# Editing a minibinder against an amino acid racemase

An arginine stands on a helix of the target, a positive charge in a largely nonpolar patch beside the edge of a β-sheet. That patch belongs to an amino acid racemase from Pseudobutyrivibrio, and the binder is an 81-residue miniprotein. All structures and outcomes here are computed predictions, which real binding may not follow.

Target sequence: MKKLGIIGGLGPMATAYFMRRIIELTDAATDQENIEMIIYNCPSIPDRTGFILGENQESPFPKILEIARSLEHQNVDYIAMPCITAHYFHDQLADNVFIPVSNGIKEAAQYLKERGIKRVGIMATDGTASMHLFDSVFKDYDISCLYPDETDQKQVMSIIYDDVKAGKPVDIEKFFDVKAHLLDAGAEVIILGCTELSIAKRDIDVGAQVLDIVDVLAADCVKKCAKARPECENLITEV

Starting binder: MEFRRTNRWKYENEDETYYLDVYKNDEHILIELVDEDGKVLLAFLFDVDDKNVSEIIEELKDIAKMYVFGDGDGEIRNVDE

This is the structural model for those sequences.
């Protein structure tokens, strides 16, 4: 069994949910077959979206790297960041540590390619959308990305910040309005590209044709560190 | 600063024993799931002033149960009571 390091706290309950998904997706007959995990839950890491958009000047990267080096010192075999907006820093981080770092966006692209998906709708933070984090990777897999219009994107941000991060119930109508508009525009699968949207999925029935990026990240970690359950190959929601 | 243990929950069935320990110092809270030989299976480190501390601890108690017992049965007891 390998040891997993997690750069978490982005946010804290999303990190706990990620741990749960890893355990659920691991095919372990005994506790010795479960993945050993070291999790840094550091909400003090500066805001990723605010930095990326130029609203805040303090970069989250120095703290992310500090944590990654601490995990490296503790002999973890794999590093994951259960925050998709933080993947803006993925290549810079991977270049500065010896331990492999999970790339959830690339893993999602490969997952979708293997299943013949060619068009996806993206629900994500403004930082993820404005920097085209999914597009820059998905284009290499012949997958096009559809984004919500300005009004719908404000609804996505409201779910993330006004509902989930604020500890309030998810506004189901906002979620389904955005989902319906993306499907009407031709998306075959809707990607939940933010860990806070994964918390929304935990709390509401999101319906079919949804791929939660946290599930992709968790399945990748399981495949790298342990024996994966068959559910790791059936992550797109169905009727 | 040195960590002090503030809580311990014992997880056991007929064959196996595990502990979930909460440690605190001036800056951090460390939660560890250990086996009876002291091997650390999970370690969760977060800031002492995190407003979600109680919620995170309850979630980790549930995660620990799933980790050590899966779908099986076992008893969980607060050792400090």
């Amino acid at each position: 069994m390998k040891k997993l390091g997690i750069i978490g706290g982005l946010g804290p309950m999303a990190t706990a949910y990620f741990m749960r998904r890893i355990i659920e997706l691991t095919d372990a007959a005994t506790d010795q077959e479960n993945i050993e995990m070291i999790i840094y839950n550091c909400p003090s890491i500066p805001d990723r979206t605010g930095f990326i958009l130029g609203e805040n000047q303090e970069s989250p990267f120095p703290k992310i790297l500090e944590i990654a080096r601490s995990l490296e010192h503790q002999n973890v075999d794999y590093i994951a960041m259960p925050c998709i907006t933080a993947h803006y820093f993925h290549d810079q981080l991977a270049d500065n540590v010896f331990i492999p770092v999970s790339n959830g966006i690339k893993e999602a692209a490969q997952y979708l390619k293997e299943r013949g998906i060619k068009r996806v709708g993206i629900m994500a933070t403004d930082g993820t959308a404005s920097m085209h984090l999914f597009d820059s990777v998905f284009k290499d897999y012949d997958i096009s990305c559809l984004y919500p219009d300005e009004t719908d994107q404000k609804q996505v941000m409201s779910i993330i910040y006004d509902d989930v991060k604020a500890g309030k119930p998810v506004d189901i109508e906002k979620f389904f309005d955005v989902k319906a508009h993306l499907l009407d525009a031709g998306a075959e699968v809707i990607i939940l590209g933010c860990t806070e949207l994964s918390i929304a999925k935990r709390d509401i029935d999101v319906g079919a044709q949804v791929l939660d990026i946290v599930d992709v990240l968790a399945a990748d970690c399981v495949k790298k560190c342990a024996k994966a359950r068959p559910e790791c190959e059936n992550l797109i929601t169905e009727v | 600063m040195e960590f002090r243990r503030t809580n311990r929950w014992k997880y056991e069935n007929e064959d196996e024993t595990y502990y979930l320990d909460v440690y605190k110092n001036d800056e951090h809270i460390l939660i560890e799931l250990v086996d009876e030989d002291g091997k650390v299976l999970l370690a969760f480190l977060f800031d002492v002033d995190d407003k979600n501390v109680s919620e995170i601890i309850e979630e980790l108690k549930d995660i620990a149960k799933m980790y050590v017992f899966g779908d099986g049965d076992g008893e969980i007891r607060n050792v400090d009571e």

Binder residues 41 to 45, on its fourth strand, pair backbone to backbone with target Met37, Ile39 and Asn41. The binder's helix lies across the target from Pro12 to Glu24, passing that arginine, Arg20, and reaches the loop at Asn34. Each step is compared with the incumbent, the best design so far.

## E59F

How does E59F affect predicted binding? It suffers badly, and the starting design stays.

Glu59, on the binder's helix, rests against target Met13 and forms a salt bridge with Arg20. Phenylalanine leaves the binder without a reliable placement. A ring could cover methionine, but the missing negative charge probably matters more.

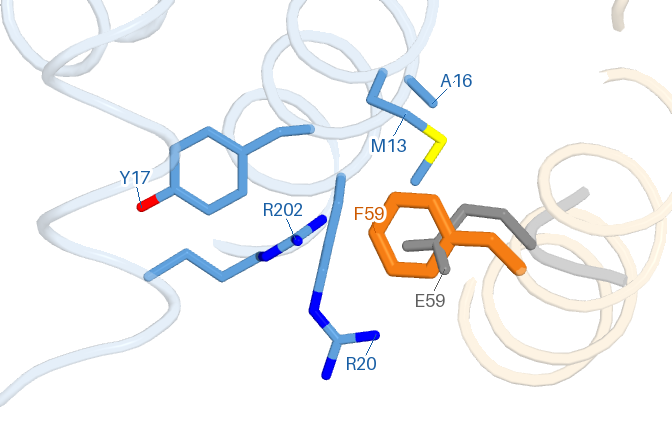
E59F near target Met13 and Arg20, with the old side chain gray, the new one orange and target residues blue. Throughout, dashed lines are the polar contacts of just the one model drawn; only those that persist from model to model count as bonds in the text.

## L41V and M66V

Does predicted binding rise after L41V and M66V? No, it falls steeply, and both are dropped.

Binder Leu41 pairs its backbone with target Met37, while Met66 lies against target Arg20, Ile23 and Glu24. The variant has no dependable docked structure. Valine is shorter than either and less suited to a helix, but either edit could be responsible.

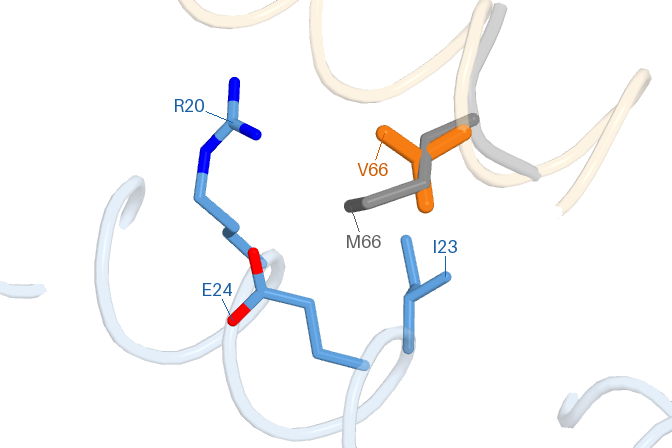
M66V beside target Arg20, Ile23 and Glu24.

## A43V and D47L

What happens to modelled affinity when A43V and D47L are introduced? It falls, so the incumbent stays.

Binder Val43 keeps alanine's backbone hydrogen bonds to target Met37 and Ile39 and adds contact with Ile38. Further along the strand, Asp47 grazes target Asn41 and Pro43, and its replacement grazes Asn41 and Ser44. These small shifts do not explain the decline.

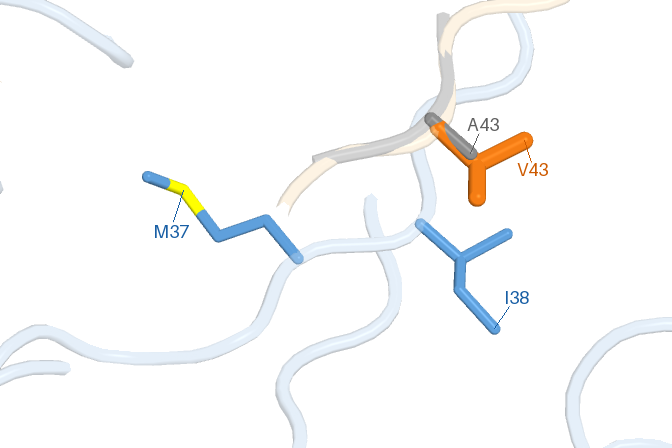
A43V beside target Met37 and Ile38.

## I56F

Does I56F raise predicted binding? It doesn't; binding is about flat, and isoleucine stays.

On the binder's helix, Ile56 touches target Pro12, and the larger phenylalanine also reaches Ala16. However, binder Phe44 loses target Asn41 and binder Leu60 loses target Met19. The gain and losses may cancel.

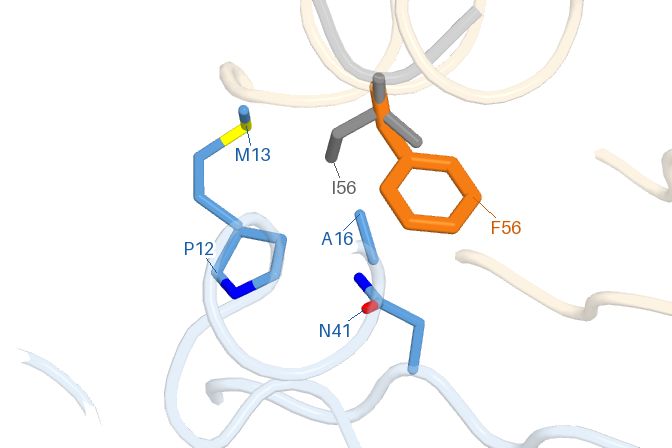
I56F among target Pro12, Met13, Ala16 and Asn41.

## L41K and Y67W

If L41K and Y67W go in together, does predicted binding go down? No, it goes up sharply, and this variant becomes the incumbent.

Binder Lys41 keeps the backbone bond to target Met37 and adds packing and a salt bridge with Glu36, an acid that leucine cannot complement. Binder Trp67 preserves tyrosine's contacts with target Ile23 and Asn34 and its hydrogen bonds to Asn34 and Ile35, while trading packing on Ile35 for Asp31.

Elsewhere, binder Ala43 meets target Ile38 and binder Asp50 meets target Pro12, though binder Phe46 leaves target Asn41. The salt bridge and the broader ring are both plausible contributors.

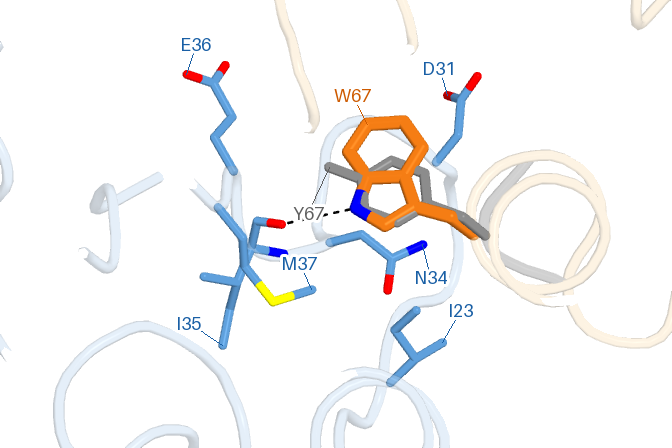
Y67W beside target Ile23, Asp31, Asn34 and Ile35.

## D73K

Is binding expected to get better or worse with D73K? Much worse, so aspartate stays.

Asp73 sits in a binder loop with no lasting target contact, yet the lysine variant cannot be docked with confidence. The contacts offer no explanation, though reversing the charge might disturb the binder's own fold.

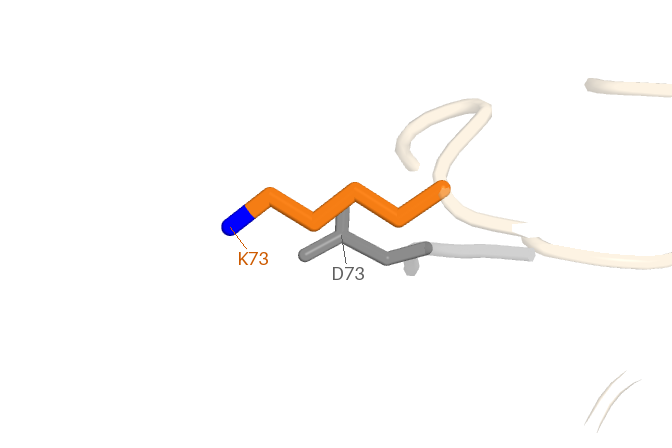
D73K laid onto the earlier design's pose, with no target residue close enough to draw.

## A43Y and W67S

What effect do A43Y and W67S have on modelled binding? A strongly unfavourable one, and neither is kept.

Binder Ala43 sits in the paired strand against target Ile38, and Trp67 spans target Ile23, Asp31 and Asn34. After the edits, the complex is uncertain. Serine gives up the large ring's surface and tyrosine might crowd the strand, but their effects cannot be separated.

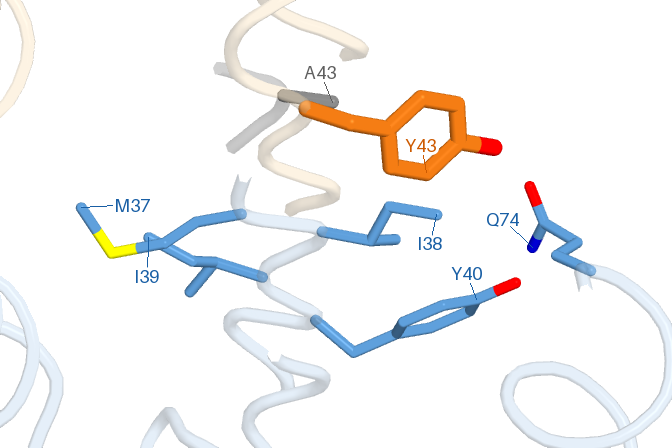
A43Y near target Met37, Ile38, Ile39 and Tyr40.

## L60F and V68G

Does computed binding rise after L60F and V68G? No, it drops heavily, and the incumbent stands.

On the binder's helix, Leu60 presses against target Met19, while Val68 only brushes target Asp31. No trustworthy arrangement emerges for the variant. Phenylalanine may fit poorly, or glycine may loosen the helix.

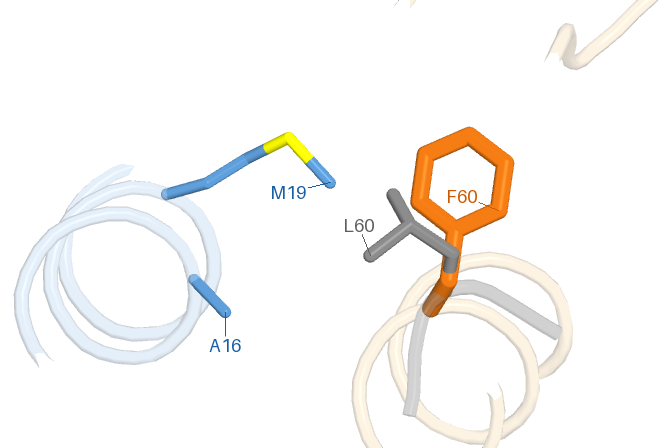
L60F beside target Ala16 and Met19.

## L45V and I56Y

What happens to predicted affinity with L45V and I56Y? It falls a long way, and both are discarded.

Binder Val45 retains leucine's backbone bonds to target Ile39 and Asn41 and its contact with Tyr40. Binder Tyr56, like isoleucine in the incumbent, touches target Pro12 and Met13. The differences lie next door: binder Phe44 loses target Pro12, Thr15 and Asn41, although binder Phe46 regains Asn41. Unseating Phe44 may be the cost, whichever edit causes it.

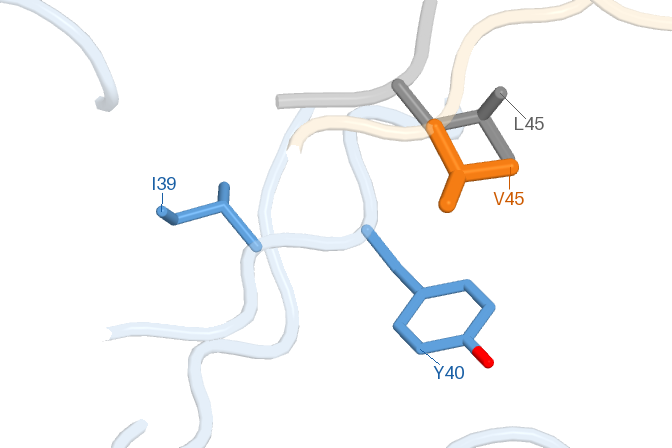
L45V beside target Ile39 and Tyr40.

## E55Q and I63V

Do E55Q and I63V raise modelled binding? They don't; they lower it, and are not carried forward.

Binder Gln55 touches target Met13 just as glutamate does. Binder Ile63 covers target Ala16, Met19 and Arg20, whereas valine, a carbon smaller, holds only Met19. Binder Ala43 also slips off target Ile38. Thinner packing is a likely cause, though the charge lost at position 55 could contribute.

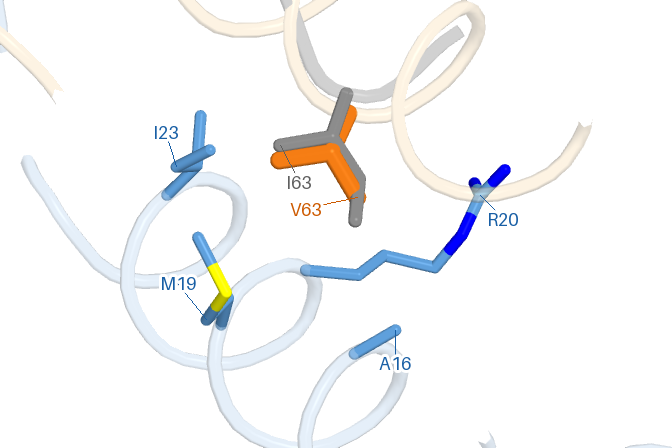
I63V among target Ala16, Met19, Arg20 and Ile23.

## E59N

If E59N is introduced, does predicted binding go down? Yes, it drops sharply, so glutamate stays.

Binder Glu59's contact with target Met13 and salt bridge to Arg20 give way to an unsettled complex. Asparagine is polar, but shorter and neutral. Together with E59F, this suggests that the position needs glutamate's charge and perhaps its reach.

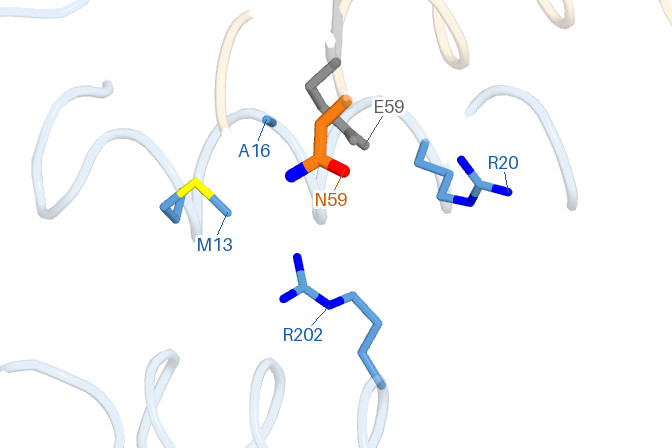
E59N near target Met13, Ala16 and Arg20.

## V68A

Is binding predicted to be better or worse with V68A? Far worse, and valine remains.

Binder Val68 has only a glancing contact with target Asp31, yet alanine leaves no convincing bound structure. Alanine suits helices, so flexibility is an unlikely explanation. Valine's bulk may support the binder around neighbouring Trp67, which would also fit the variant containing V68G.

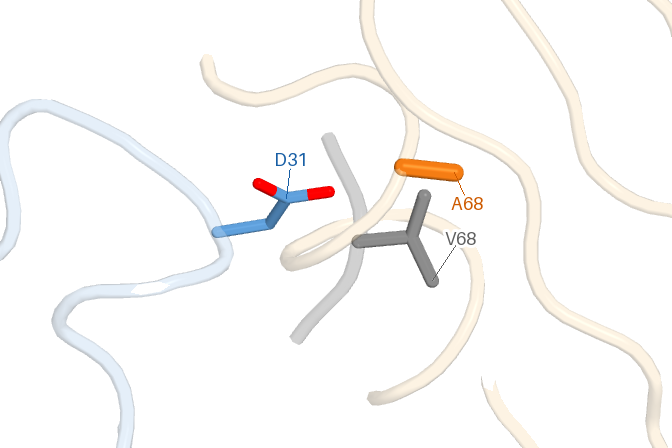
V68A laid onto the earlier design's pose, near target Asp31.

## A43S

How does A43S affect predicted binding? It improves, and the serine variant becomes the incumbent.

Binder Ser43 makes the same backbone bonds to target Met37 and Ile39 as alanine and likewise touches Ile38. Serine adds a hydroxyl and is somewhat more at home in a strand, but the unchanged contacts leave the gain unexplained.

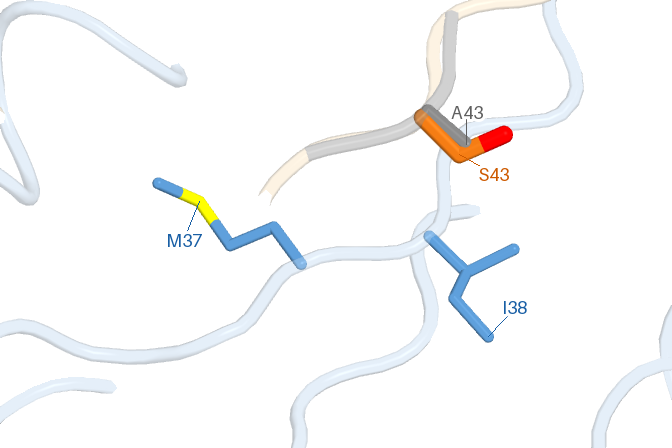
A43S beside target Met37 and Ile38.

## D71K

Does modelled binding rise after D71K? No, it stays about level, and the incumbent is unchanged.

Asp71, in a binder loop, has no persistent partner on the target. Lysine comes near the like charge of target Arg229, at no evident cost. The same swap nearby at position 73 fares very differently, so loop positions need judging individually.

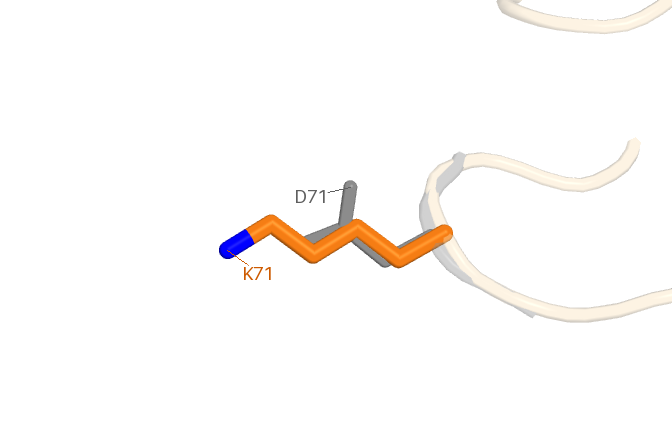
D71K, with no target residue close enough to draw.

## S43K and K51W

What happens to computed affinity with S43K and K51W? It holds roughly steady, and neither is adopted.

Binder Lys43 keeps serine's backbone bonds and contact with target Ile38, so a long side chain can fit here. In a binder loop, Lys51 has no regular target contact, while tryptophan settles against target Pro12 and Pro43. Binder Asp50 loses Pro12, and binder Phe46 gains target Asn41. Rings pack well on proline, but any benefit may be offset.

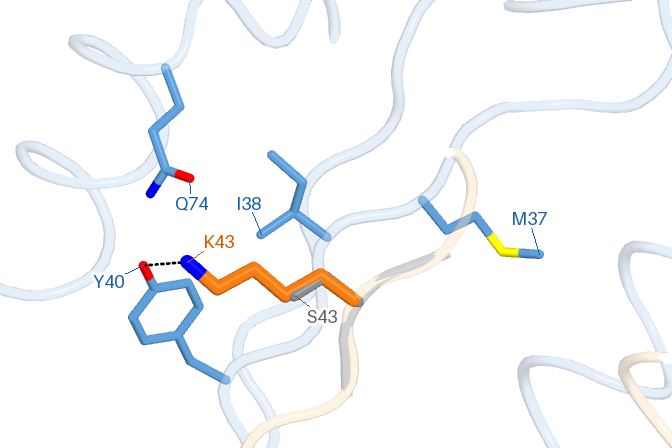
S43K near target Met37, Ile38 and Tyr40.

## L42N

Does L42N raise predicted binding? It doesn't; it lowers it greatly, and leucine stays.

Leu42, on the binder's pairing strand, nestles against target Met37. With asparagine, the binder's position becomes doubtful. A polar amide is probably a poor substitute against this greasy side chain.

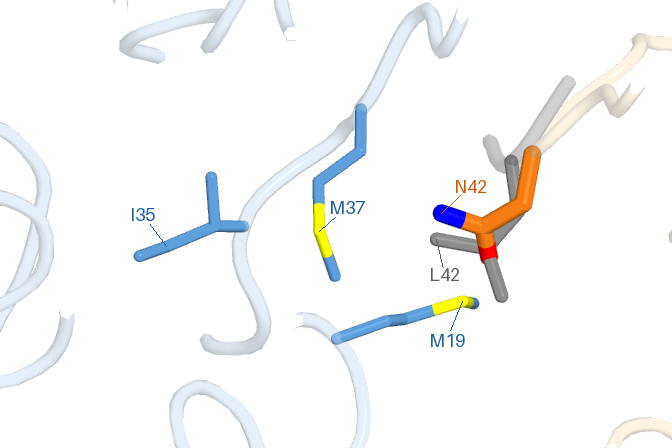
L42N among target Met19, Ile35 and Met37.

## I56L and W67Y

If I56L and W67Y go in, does modelled binding go down? Yes, it drops, and the incumbent stands.

Binder Leu56 still touches target Pro12 and Met13, and Tyr67 matches tryptophan's current contacts with target Ile23, Asn34 and Ile35. Binder Phe46 gains target Asn41 and binder Ile63 gains target Arg20. However, binder Phe44 and Phe46 both leave target Pro12, and Phe44 also leaves Thr15. As with L45V and I56Y, looser packing there may matter, though neither edit is isolated.

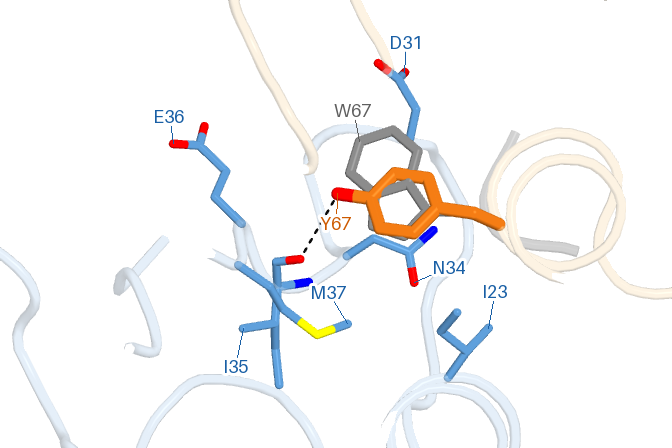
W67Y beside target Ile23, Asp31, Asn34 and Ile35.

## E16K and M66L

Is binding expected to get worse or better with E16K and M66L? Better, and this variant becomes the incumbent.

Glu16, on the binder's second strand, lies near the like charge of target Asp31 in the starting design and has no stable contact in the preceding incumbent. Lysine rests against Asp31 and forms a salt bridge with it. Binder Leu66 keeps only target Ile23, giving up methionine's contacts with Arg20 and Glu24. Binder Ile63 gains contact with Arg20, while binder Asp62 loses its salt bridge to it. The new charge pair is a plausible source of the gain, but leucine may share the credit.

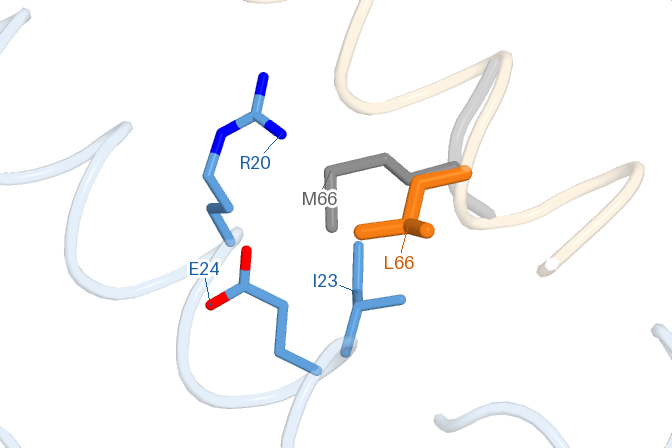
M66L beside target Arg20, Ile23 and Glu24.

## What this target wants from a binder

The best design carries E16K, L41K, A43S, M66L and Y67W. It has a confidently modelled interface and is predicted to bind far better than the starting design.

Final binder: MEFRRTNRWKYENEDKTYYLDVYKNDEHILIELVDEDGKVKLSFLFDVDDKNVSEIIEELKDIAKLWVFGDGDGEIRNVDE

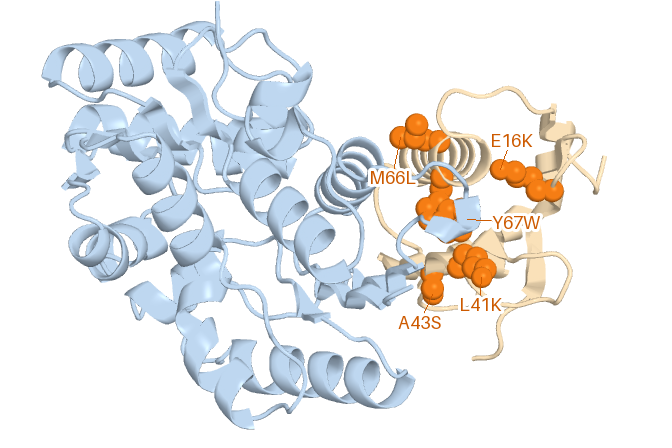
The whole final complex, with the target pale blue, the binder pale orange and side chains that differ from the start as orange spheres.

The predictions favor a binder strand paired with target Met37, Ile39 and Asn41, with serine the best residue tried at binder position 43. Beside it, they favor nonpolar packing: binder Leu42 on target Met37, binder Phe44 and Ile56 around target Pro12, and binder Leu60 and Ile63 on target Met19. Binder Leu66 and the broad ring of Trp67 cover target Ile23.

They also favor complementary charges around this core. Binder Glu59, facing target Arg20, has the most direct support. Binder Lys41 at target Glu36 and binder Lys16 at target Asp31 each arrive with another edit, so their individual value is less certain.

The predictions weigh against neutralising binder Glu59, making Leu42 polar, shrinking Val68 or reversing the charge of Asp73, even though those last two residues have little or no contact with the target. Paired edits also suggest caution about trimming binder Ile63 or Trp67, or pulling Phe44 away from target Pro12 and Thr15.